Side-chain changes in a minibinder for Protein yippee-like

The target is the eukaryotic Protein yippee-like: MGRLYLDYLEGNNIFTCTTCQVHLTSYNELISKAFKGRHGKAYLFNSVINITCGPIEERILLSGKHQVSDILCKKCHTVLGWKYDRAFEESQKYKEGKFILEKAQLKKQHWTY

The starting design is an 88-residue minibinder: NEARRIIRYYRRQIRRYERKIRRIERRIFRRFLRAVRREGLNYGPREIQRNFAYYSAEWDLEMKQAEDESNEAEDELEDFEAYVEQNQ

Structure prediction before any mutation:
Amino acid sequence: MGRLYLDYLEGNNIFTCTTCQVHLTSYNELISKAFKGRHGKAYLFNSVINITCGPIEERILLSGKHQVSDILCKKCHTVLGWKYDRAFEESQKYKEGKFILEKAQLKKQHWTY
Amino acid sequence: NEARRIIRYYRRQIRRYERKIRRIERRIFRRFLRAVRREGLNYGPREIQRNFAYYSAEWDLEMKQAEDESNEAEDELEDFEAYVEQNQ
């Protein structure tokens, strides 16, 4: 395939990949910190850039059956978390199209405190 | 010296919440194993570990409350450490 193309976010409060520093998302996209990944805390985001998605697979979750796909950093291929592709329970549909990023894989850039 | 006391306080709170989270996680893991059996899934160890992460990512109310408390303490510690660094 062709060359690697990376997007960049503008402004402050950017989350980057801790391994390779590509831009992933921003604080404005953060929906919830009340999640967990394989290696500790995870955050739910509305939108993420510079990723690739793995195959969609059906999984049983505590909140019911979902379809999810792993997401990887586009540059360094680190597994960052997953995307909720489909929720079968009506109460869970707010997660559809949203992304889990593991906190351990994130680094803050231009953070205002 | 006061800064050091504040940092130590938040670190103690974070450790307390993390211990509570691990206890709840063990309970949720037993629930997960029952759900796997109920669904007739034949998971090996690797699939159990991987799929438990998805299962437990959005936990019950008790876990959500503990995680929210841990996140708040971690955020406040990070903000305070940044403030101290900026005002040296």
């Amino acid at each position: 395939m062709g060359r690697l193309y990376l997007d960049y976010l503008e402004g402050n409060n950017i989350f980057t990949c801790t391994t390779c520093q590509v831009h992933l998302t921003s604080y404005n996209e953060l929906i919830s910190k009340a999640f967990k990944g394989r290696h500790g805390k995870a955050y739910l985001f509305n939108s993420v850039i510079n990723i690739t998605c793995g195959p969609i697979e059906e999984r049983i979750l505590l909140s019911g059956k979902h379809q999810v796909s792993d997401i990887l950093c586009k540059k360094c291929h680190t597994v960052l978390g997953w995307k909720y592709d489909r929720a079968f329970e009506e109460s869970q549909k707010y997660k559809e199209g949203k992304f889990i990023l593991e906190k351990a894989q994130l680094k803050k850039q231009h953070w205002t405190y | 010296n006061e800064a050091r006391r504040i940092i130590r306080y938040y670190r103690r709170q974070i450790r307390r919440y993390e211990r509570k989270i691990r206890r709840i996680e063990r309970r949720i893991f037993r629930r997960f194993l029952r759900a796997v059996r109920r669904e007739g899934l034949n998971y090996g160890p690797r699939e159990i570990q991987r799929n438990f992460a998805y299962y437990s990512a959005e936990w019950d109310l008790e876990m959500k409350q503990a995680e929210d408390e841990s996140n708040e303490a971690e955020d406040e510690l990070e903000d305070f450490e940044a403030y101290v660094e900026q005002n040296q």

The target's site spans strands, loops and helices, with hydrophobic residues such as F35, L61 and W82 among basic ones such as R38, K41 and R59. All structures and binding outcomes here are computed, with no measured affinities behind them. Each design builds on the running best, initially the starting sequence, and changes carry forward only where stated.

Design 1 makes R31Q in helix 1 and D79Q in helix 3; the start has no reliable pose to show their old contacts. Is this a gain or a loss for binding?

Prediction: Seemingly a gain, and both changes carry forward. Q31 grazes the target's L62 and Q79 its Y113, contacts too faint to explain the result or credit either change.

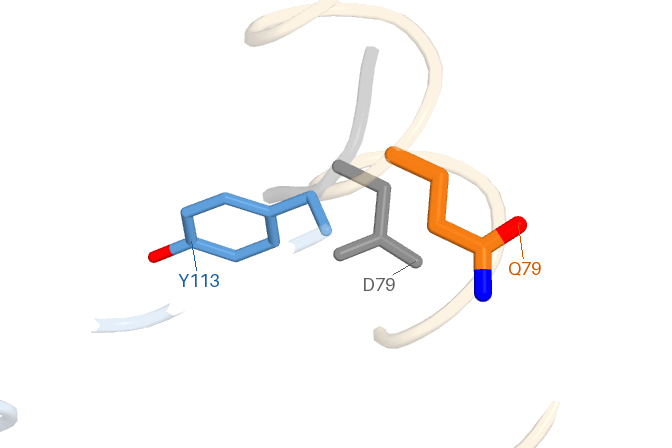
D79Q with target Y113, showing the old side chain in gray, the new in orange and the target in blue. Dashes in these pictures mark polar contacts in a single prediction; the text goes by what most predictions agree on, which may be fewer bonds.

Design 2 combines Y54I in helix 2 with D68G in helix 3. Y54 rests against the target's R59, L61, V68 and W82 and hydrogen-bonds to its D70, while D68 brushes its A34. Does the pair improve or spoil binding?

Prediction: It tends to spoil it, leaving no dependable pose. Either the lost ring or a helix-loosening glycine could be responsible.

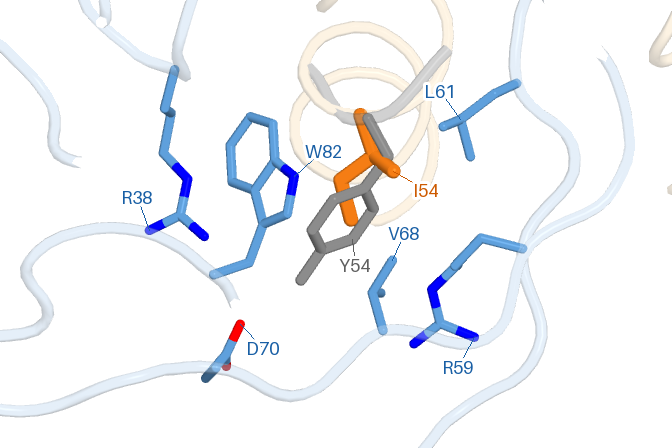
Y54I with target R38, R59, L61, V68, D70 and W82.

Design 3 pairs the same Y54I with A35F in helix 1, where alanine skims the target's I60. Is this a poorer binder than the running best?

Prediction: Yes, a far poorer one, again without a reliable pose. The tyrosine's lost contacts are a shared suspect, though neither change is isolated.

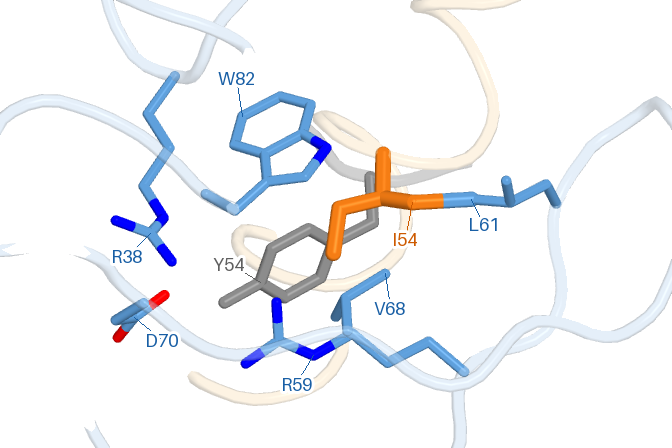
Y54I among target residues including R59, L61, D70 and W82.

Design 4 makes R50Y and Y54L in helix 2. Alongside Y54's contacts, R50 forms salt bridges with the target's E57 and D70, close to its like-charged R38 and R59. A gain or a loss?

Prediction: Seemingly a loss. Y50 lies against target R38 and R59 and hydrogen-bonds to D70; L54 keeps target R59, V68 and W82 but gives up L61 and D70. The missing salt bridges, the missing ring or both may be the cost.

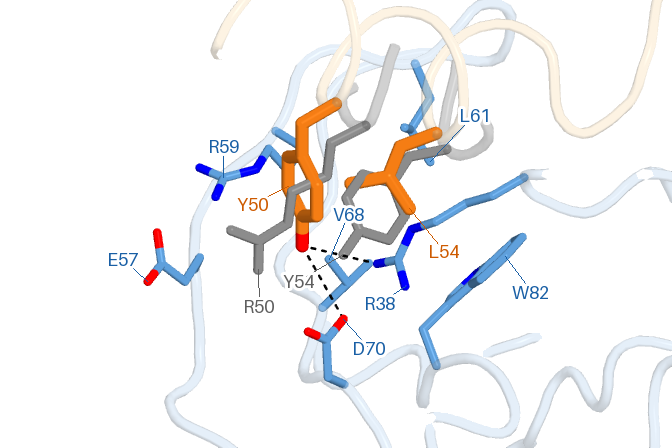
R50Y and Y54L with target R38, E57, R59, D70 and W82.

Design 5 makes A53D in helix 2 and Q79L in helix 3. A53 nestles against the target's R38 and W82, and Q79 just reaches its Y113. Does binding improve or suffer?

Prediction: It tends to suffer. L79 settles against target Y113, while D53 keeps target R38 but loses W82. A carboxylate may sit badly beside that aromatic ring, though the two effects cannot be separated.

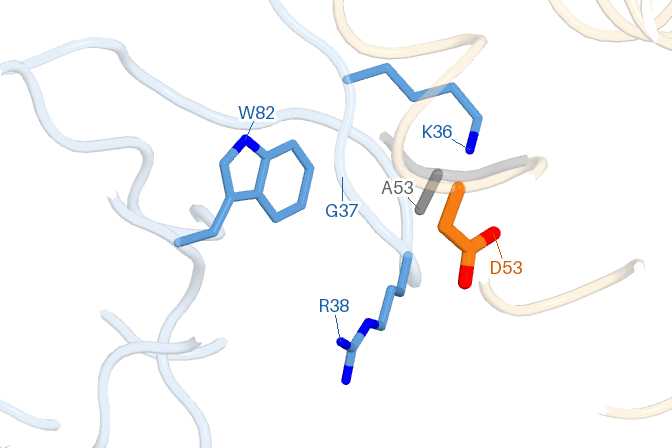
A53D with target K36, G37, R38 and W82.

Design 6 makes E58Q in the loop after helix 2, where glutamate contacts the target's F35 and hydrogen-bonds to its Y94. Is this a poorer binder?

Prediction: No, an equivalent one. Q58 keeps both contacts and adds a hydrogen bond to target K95, suggesting that the glutamate's charge contributes little here.

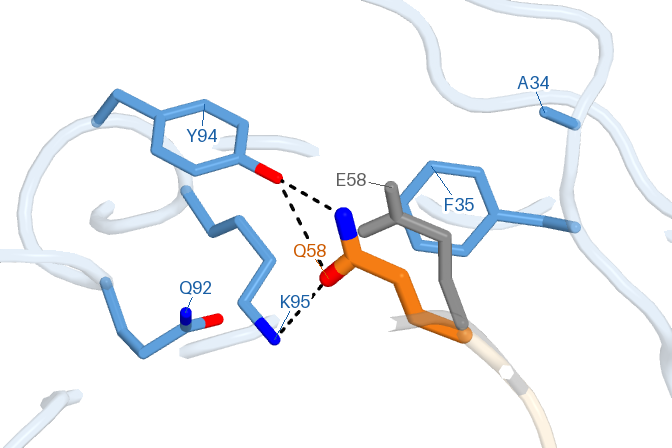
E58Q with target F35, Y94 and K95.

Design 7 makes E67L in helix 3, where glutamate leans on the target's A34. Would you call this a gain or a loss?

Prediction: Seemingly a large gain, and it becomes the running best. The pose shifts, with L67 covering target A34, F35 and K41 and binder I21 reaching target K36. Leucine probably suits this patch, including the lysine's hydrocarbon stem, better than a charged group does.

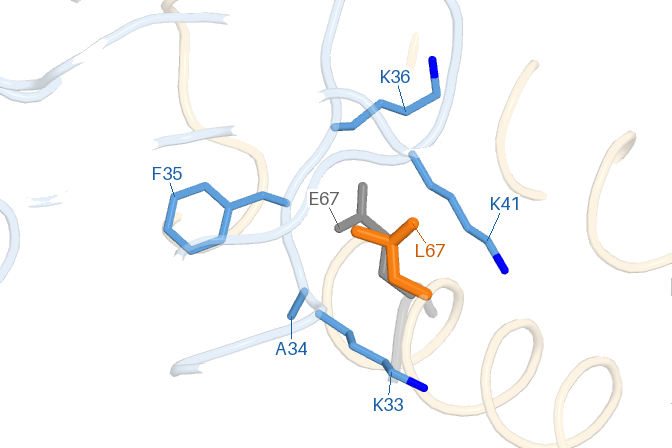
E67L with target K33, A34, F35, K36 and K41.

Design 8 combines Y54M and L67F. Y54 now rests on the target's R59 and W82, and L67 on its A34, F35 and K41. Do these changes improve or spoil binding?

Prediction: They spoil it badly. Both positions keep their partners, M54 adding target V68 and F67 target K36, but the pose shifts again. Shape may matter more than added contact, though neither change can be blamed alone.

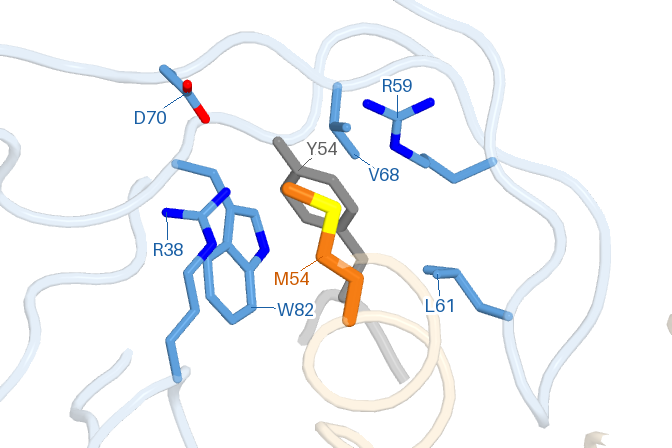
Y54M with target R59, L61, V68, D70 and W82.

Design 9 makes N71D in helix 3. The asparagine lies against the target's K33 and K41, hydrogen-bonding to K41 and the backbone of K33. Is this a poorer binder than the running best?

Prediction: Yes, a poorer one. D71 gains salt bridges to target K33 and K103 and a hydrogen bond to target Y43. However, the old hydrogen bonds go and binder L67 loses target A34 and K41, which may outweigh the new pairings.

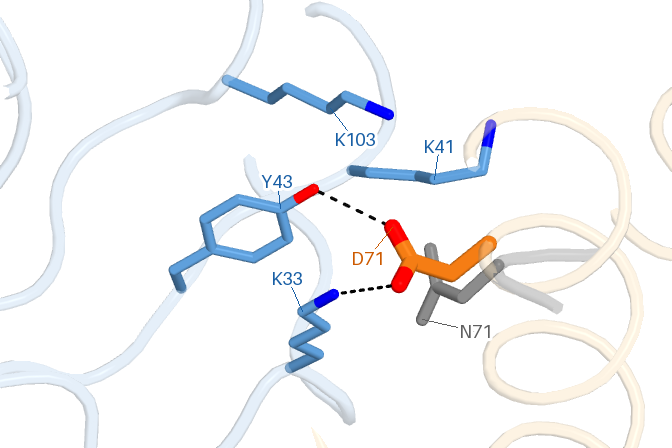
N71D with target K33, K41, Y43 and K103.

Design 10 makes N51S in helix 2, where asparagine only brushes the target's R59 and L61. A gain or a loss?

Prediction: Seemingly neither; a wash. Serine grazes the same residues and target I60, so probably little is at stake.

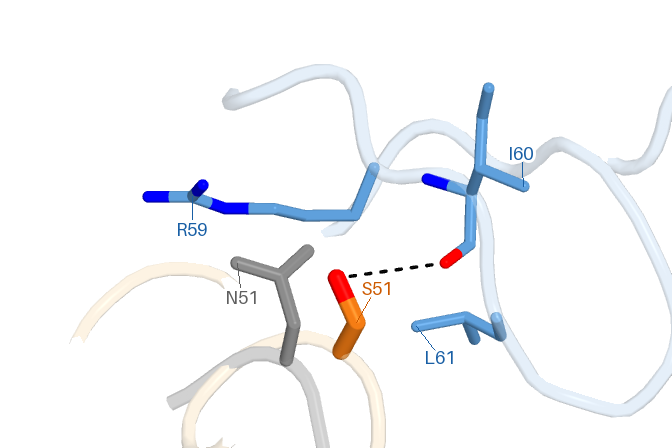
N51S with target R59, I60 and L61.

Design 11 makes Y43L in the binder's loop after helix 1, where tyrosine skims the target's I60. Does it improve or spoil binding?

Prediction: It seems to do neither. Leucine makes no lasting target contact, suggesting that this ring is dispensable.

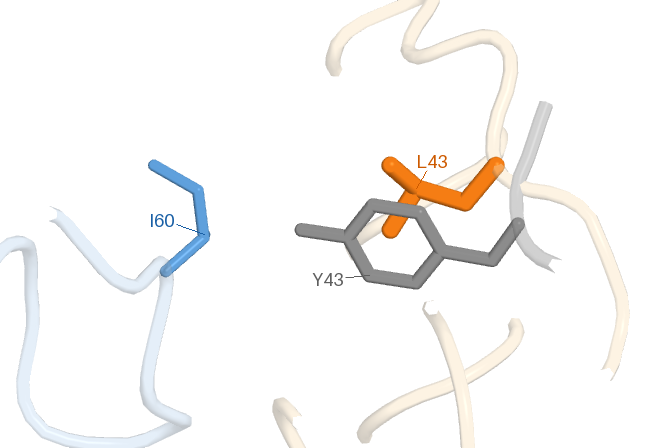
Y43L with target I60.

Design 12 makes N71E, replacing the asparagine that hydrogen-bonds to the target's K33 backbone and K41. Is this a poorer binder?

Prediction: No, an equivalent one. E71 forms salt bridges with target K33, K41 and K103 and hydrogen-bonds to target Y43. Unlike aspartate, the longer acid pairs with K41 and leaves binder L67's packing intact, perhaps enough to break even.

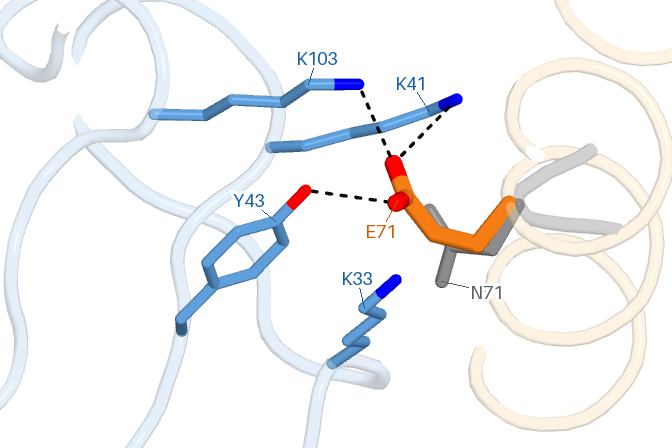
N71E with target K33, K41, Y43 and K103.

Design 13 makes E58M, replacing the loop glutamate that meets the target's F35 and Y94. Is it a gain or a loss, in your view?

Prediction: Seemingly a wash. Methionine stays against target F35 without the hydrogen bond to Y94, so that bond appears expendable.

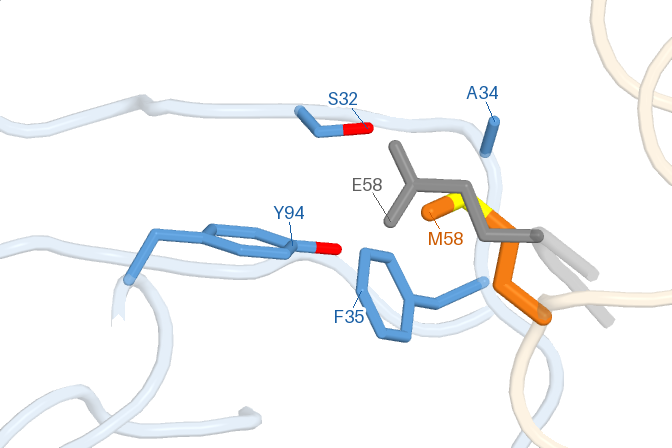
E58M with target S32, A34, F35 and Y94.

Design 14 combines E58I, at that same loop position, with E74Y in helix 3, where glutamate forms salt bridges with the target's K41 and K103. Does binding improve or suffer?

Prediction: It suffers greatly. I58 contacts target A34 and F35, while Y74 touches and hydrogen-bonds to target K103. Losing the salt bridges is a plausible cause, but a branched residue in the loop may also hurt.

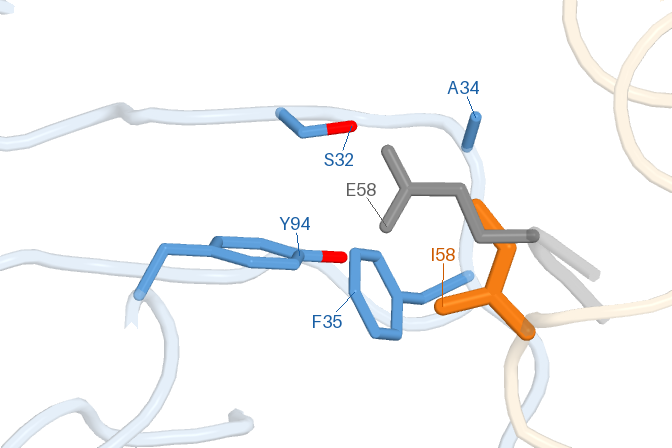
E58I with target S32, A34, F35 and Y94.

Design 15 makes E58D, shortening the acid that rests on the target's F35 and hydrogen-bonds to its Y94. Is this a poorer binder than the running best?

Prediction: No, a far better one, and the change carries forward. D58 keeps target F35 and forms a salt bridge with target K95. The shorter chain probably positions its charge for a pairing that glutamate misses and the neutral replacements cannot make, although contacts elsewhere also rearrange.

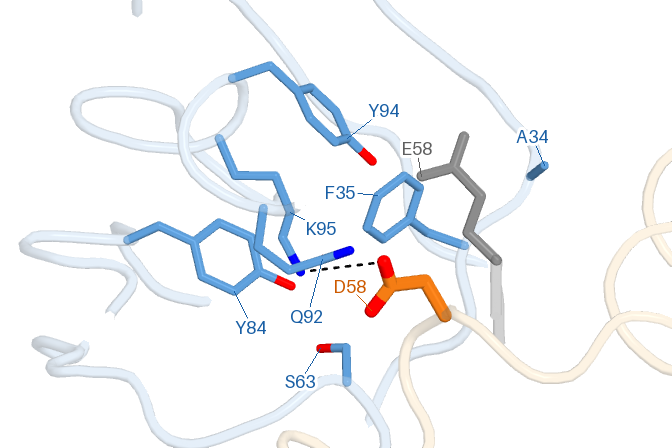
E58D with target F35, Y84, Q92, Y94 and K95.

Design 16 makes W59E in the same loop, where tryptophan lies across the target's L62, S63 and Q92. A gain or a loss?

Prediction: Seemingly a large loss. E59 retains target S63 and Q92, hydrogen-bonding to the latter, but loses L62. A polar bond apparently cannot replace the broad hydrophobic ring.

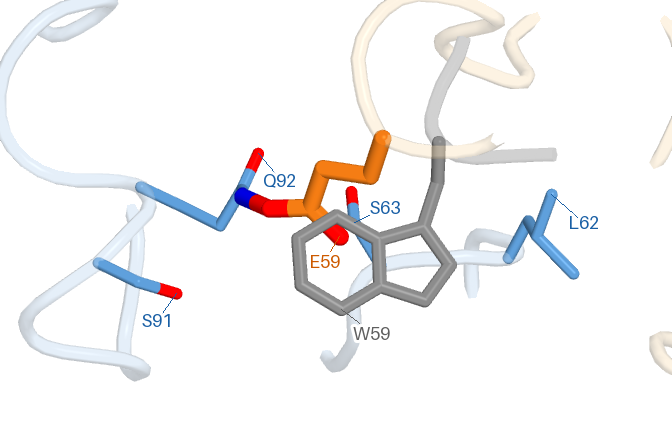
W59E with target L62, S63, S91 and Q92.

Design 17 makes D60T, at a loop position that scarcely reaches the target's L62. Does it improve or spoil binding?

Prediction: It tends to spoil it. Threonine grazes the same residue, so the contacts offer no explanation.

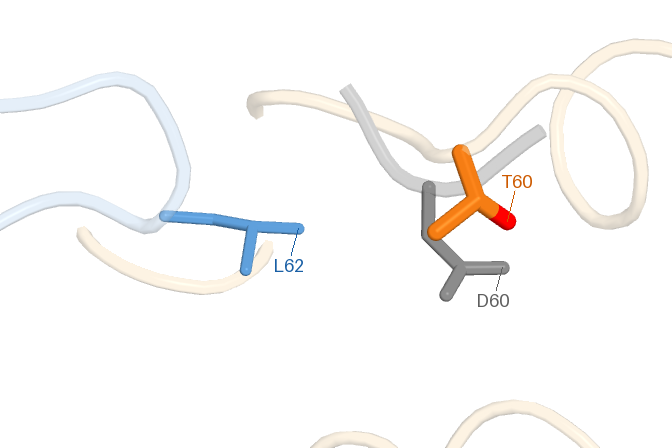
D60T with target L62.

Design 18 makes A57M in the loop, where alanine sits against the target's W82 and shares a backbone-to-backbone hydrogen bond with its K36. Is this a poorer binder?

Prediction: Yes, a far poorer one. M57 touches target K36 but loses the backbone bond, and both it and binder A53 lose target W82. The larger side chain probably pries this close fit apart.

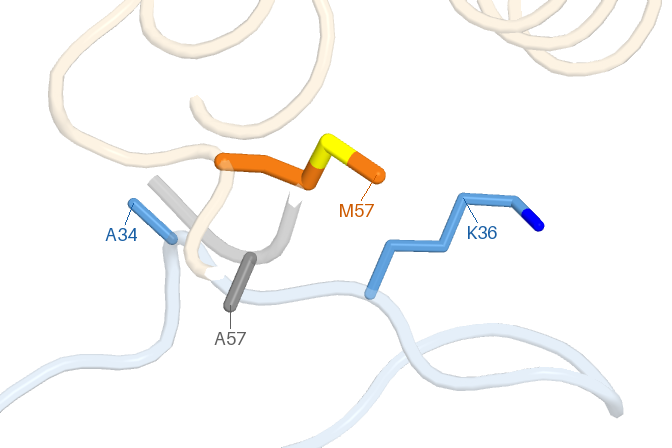
A57M with target A34 and K36, the old binder laid onto the new pose.

The overall best is design 15, which carries R31Q, E58D, E67L and D79Q and is predicted to bind far better than the start, with a confidently modelled interface: NEARRIIRYYRRQIRRYERKIRRIERRIFRQFLRAVRREGLNYGPREIQRNFAYYSADWDLEMKQALDESNEAEDELEQFEAYVEQNQ

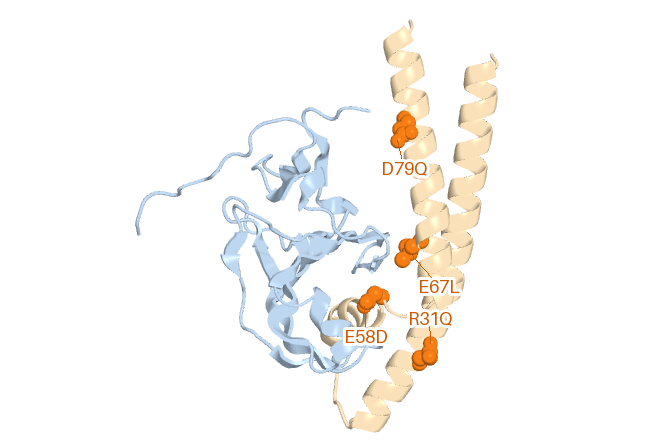
The final complex, with the target pale blue, the binder pale orange and side chains that differ from the start as orange spheres.

What does this target want from a binder? The predictions most clearly favor leucine at binder position 67, against target A34, F35 and K41, and a short acid at 58, paired with target K95. They also favor a small residue at 57 and probably 53, both beside target W82, tryptophan at 59 over target L62, and aspartate over threonine at 60. Binder Y54 and the salt-bridging R50 and E74 look worth keeping, though each is replaced only alongside another change. Position 71 accepts asparagine or glutamate, and 43 and 51 tolerate the substitutions tried.

The predictions argue against bulk at 57, trading the ring at 59 for an acid, and adding negative charge simply because lysines are near: aspartate at 71 gains salt bridges yet is computed to bind worse.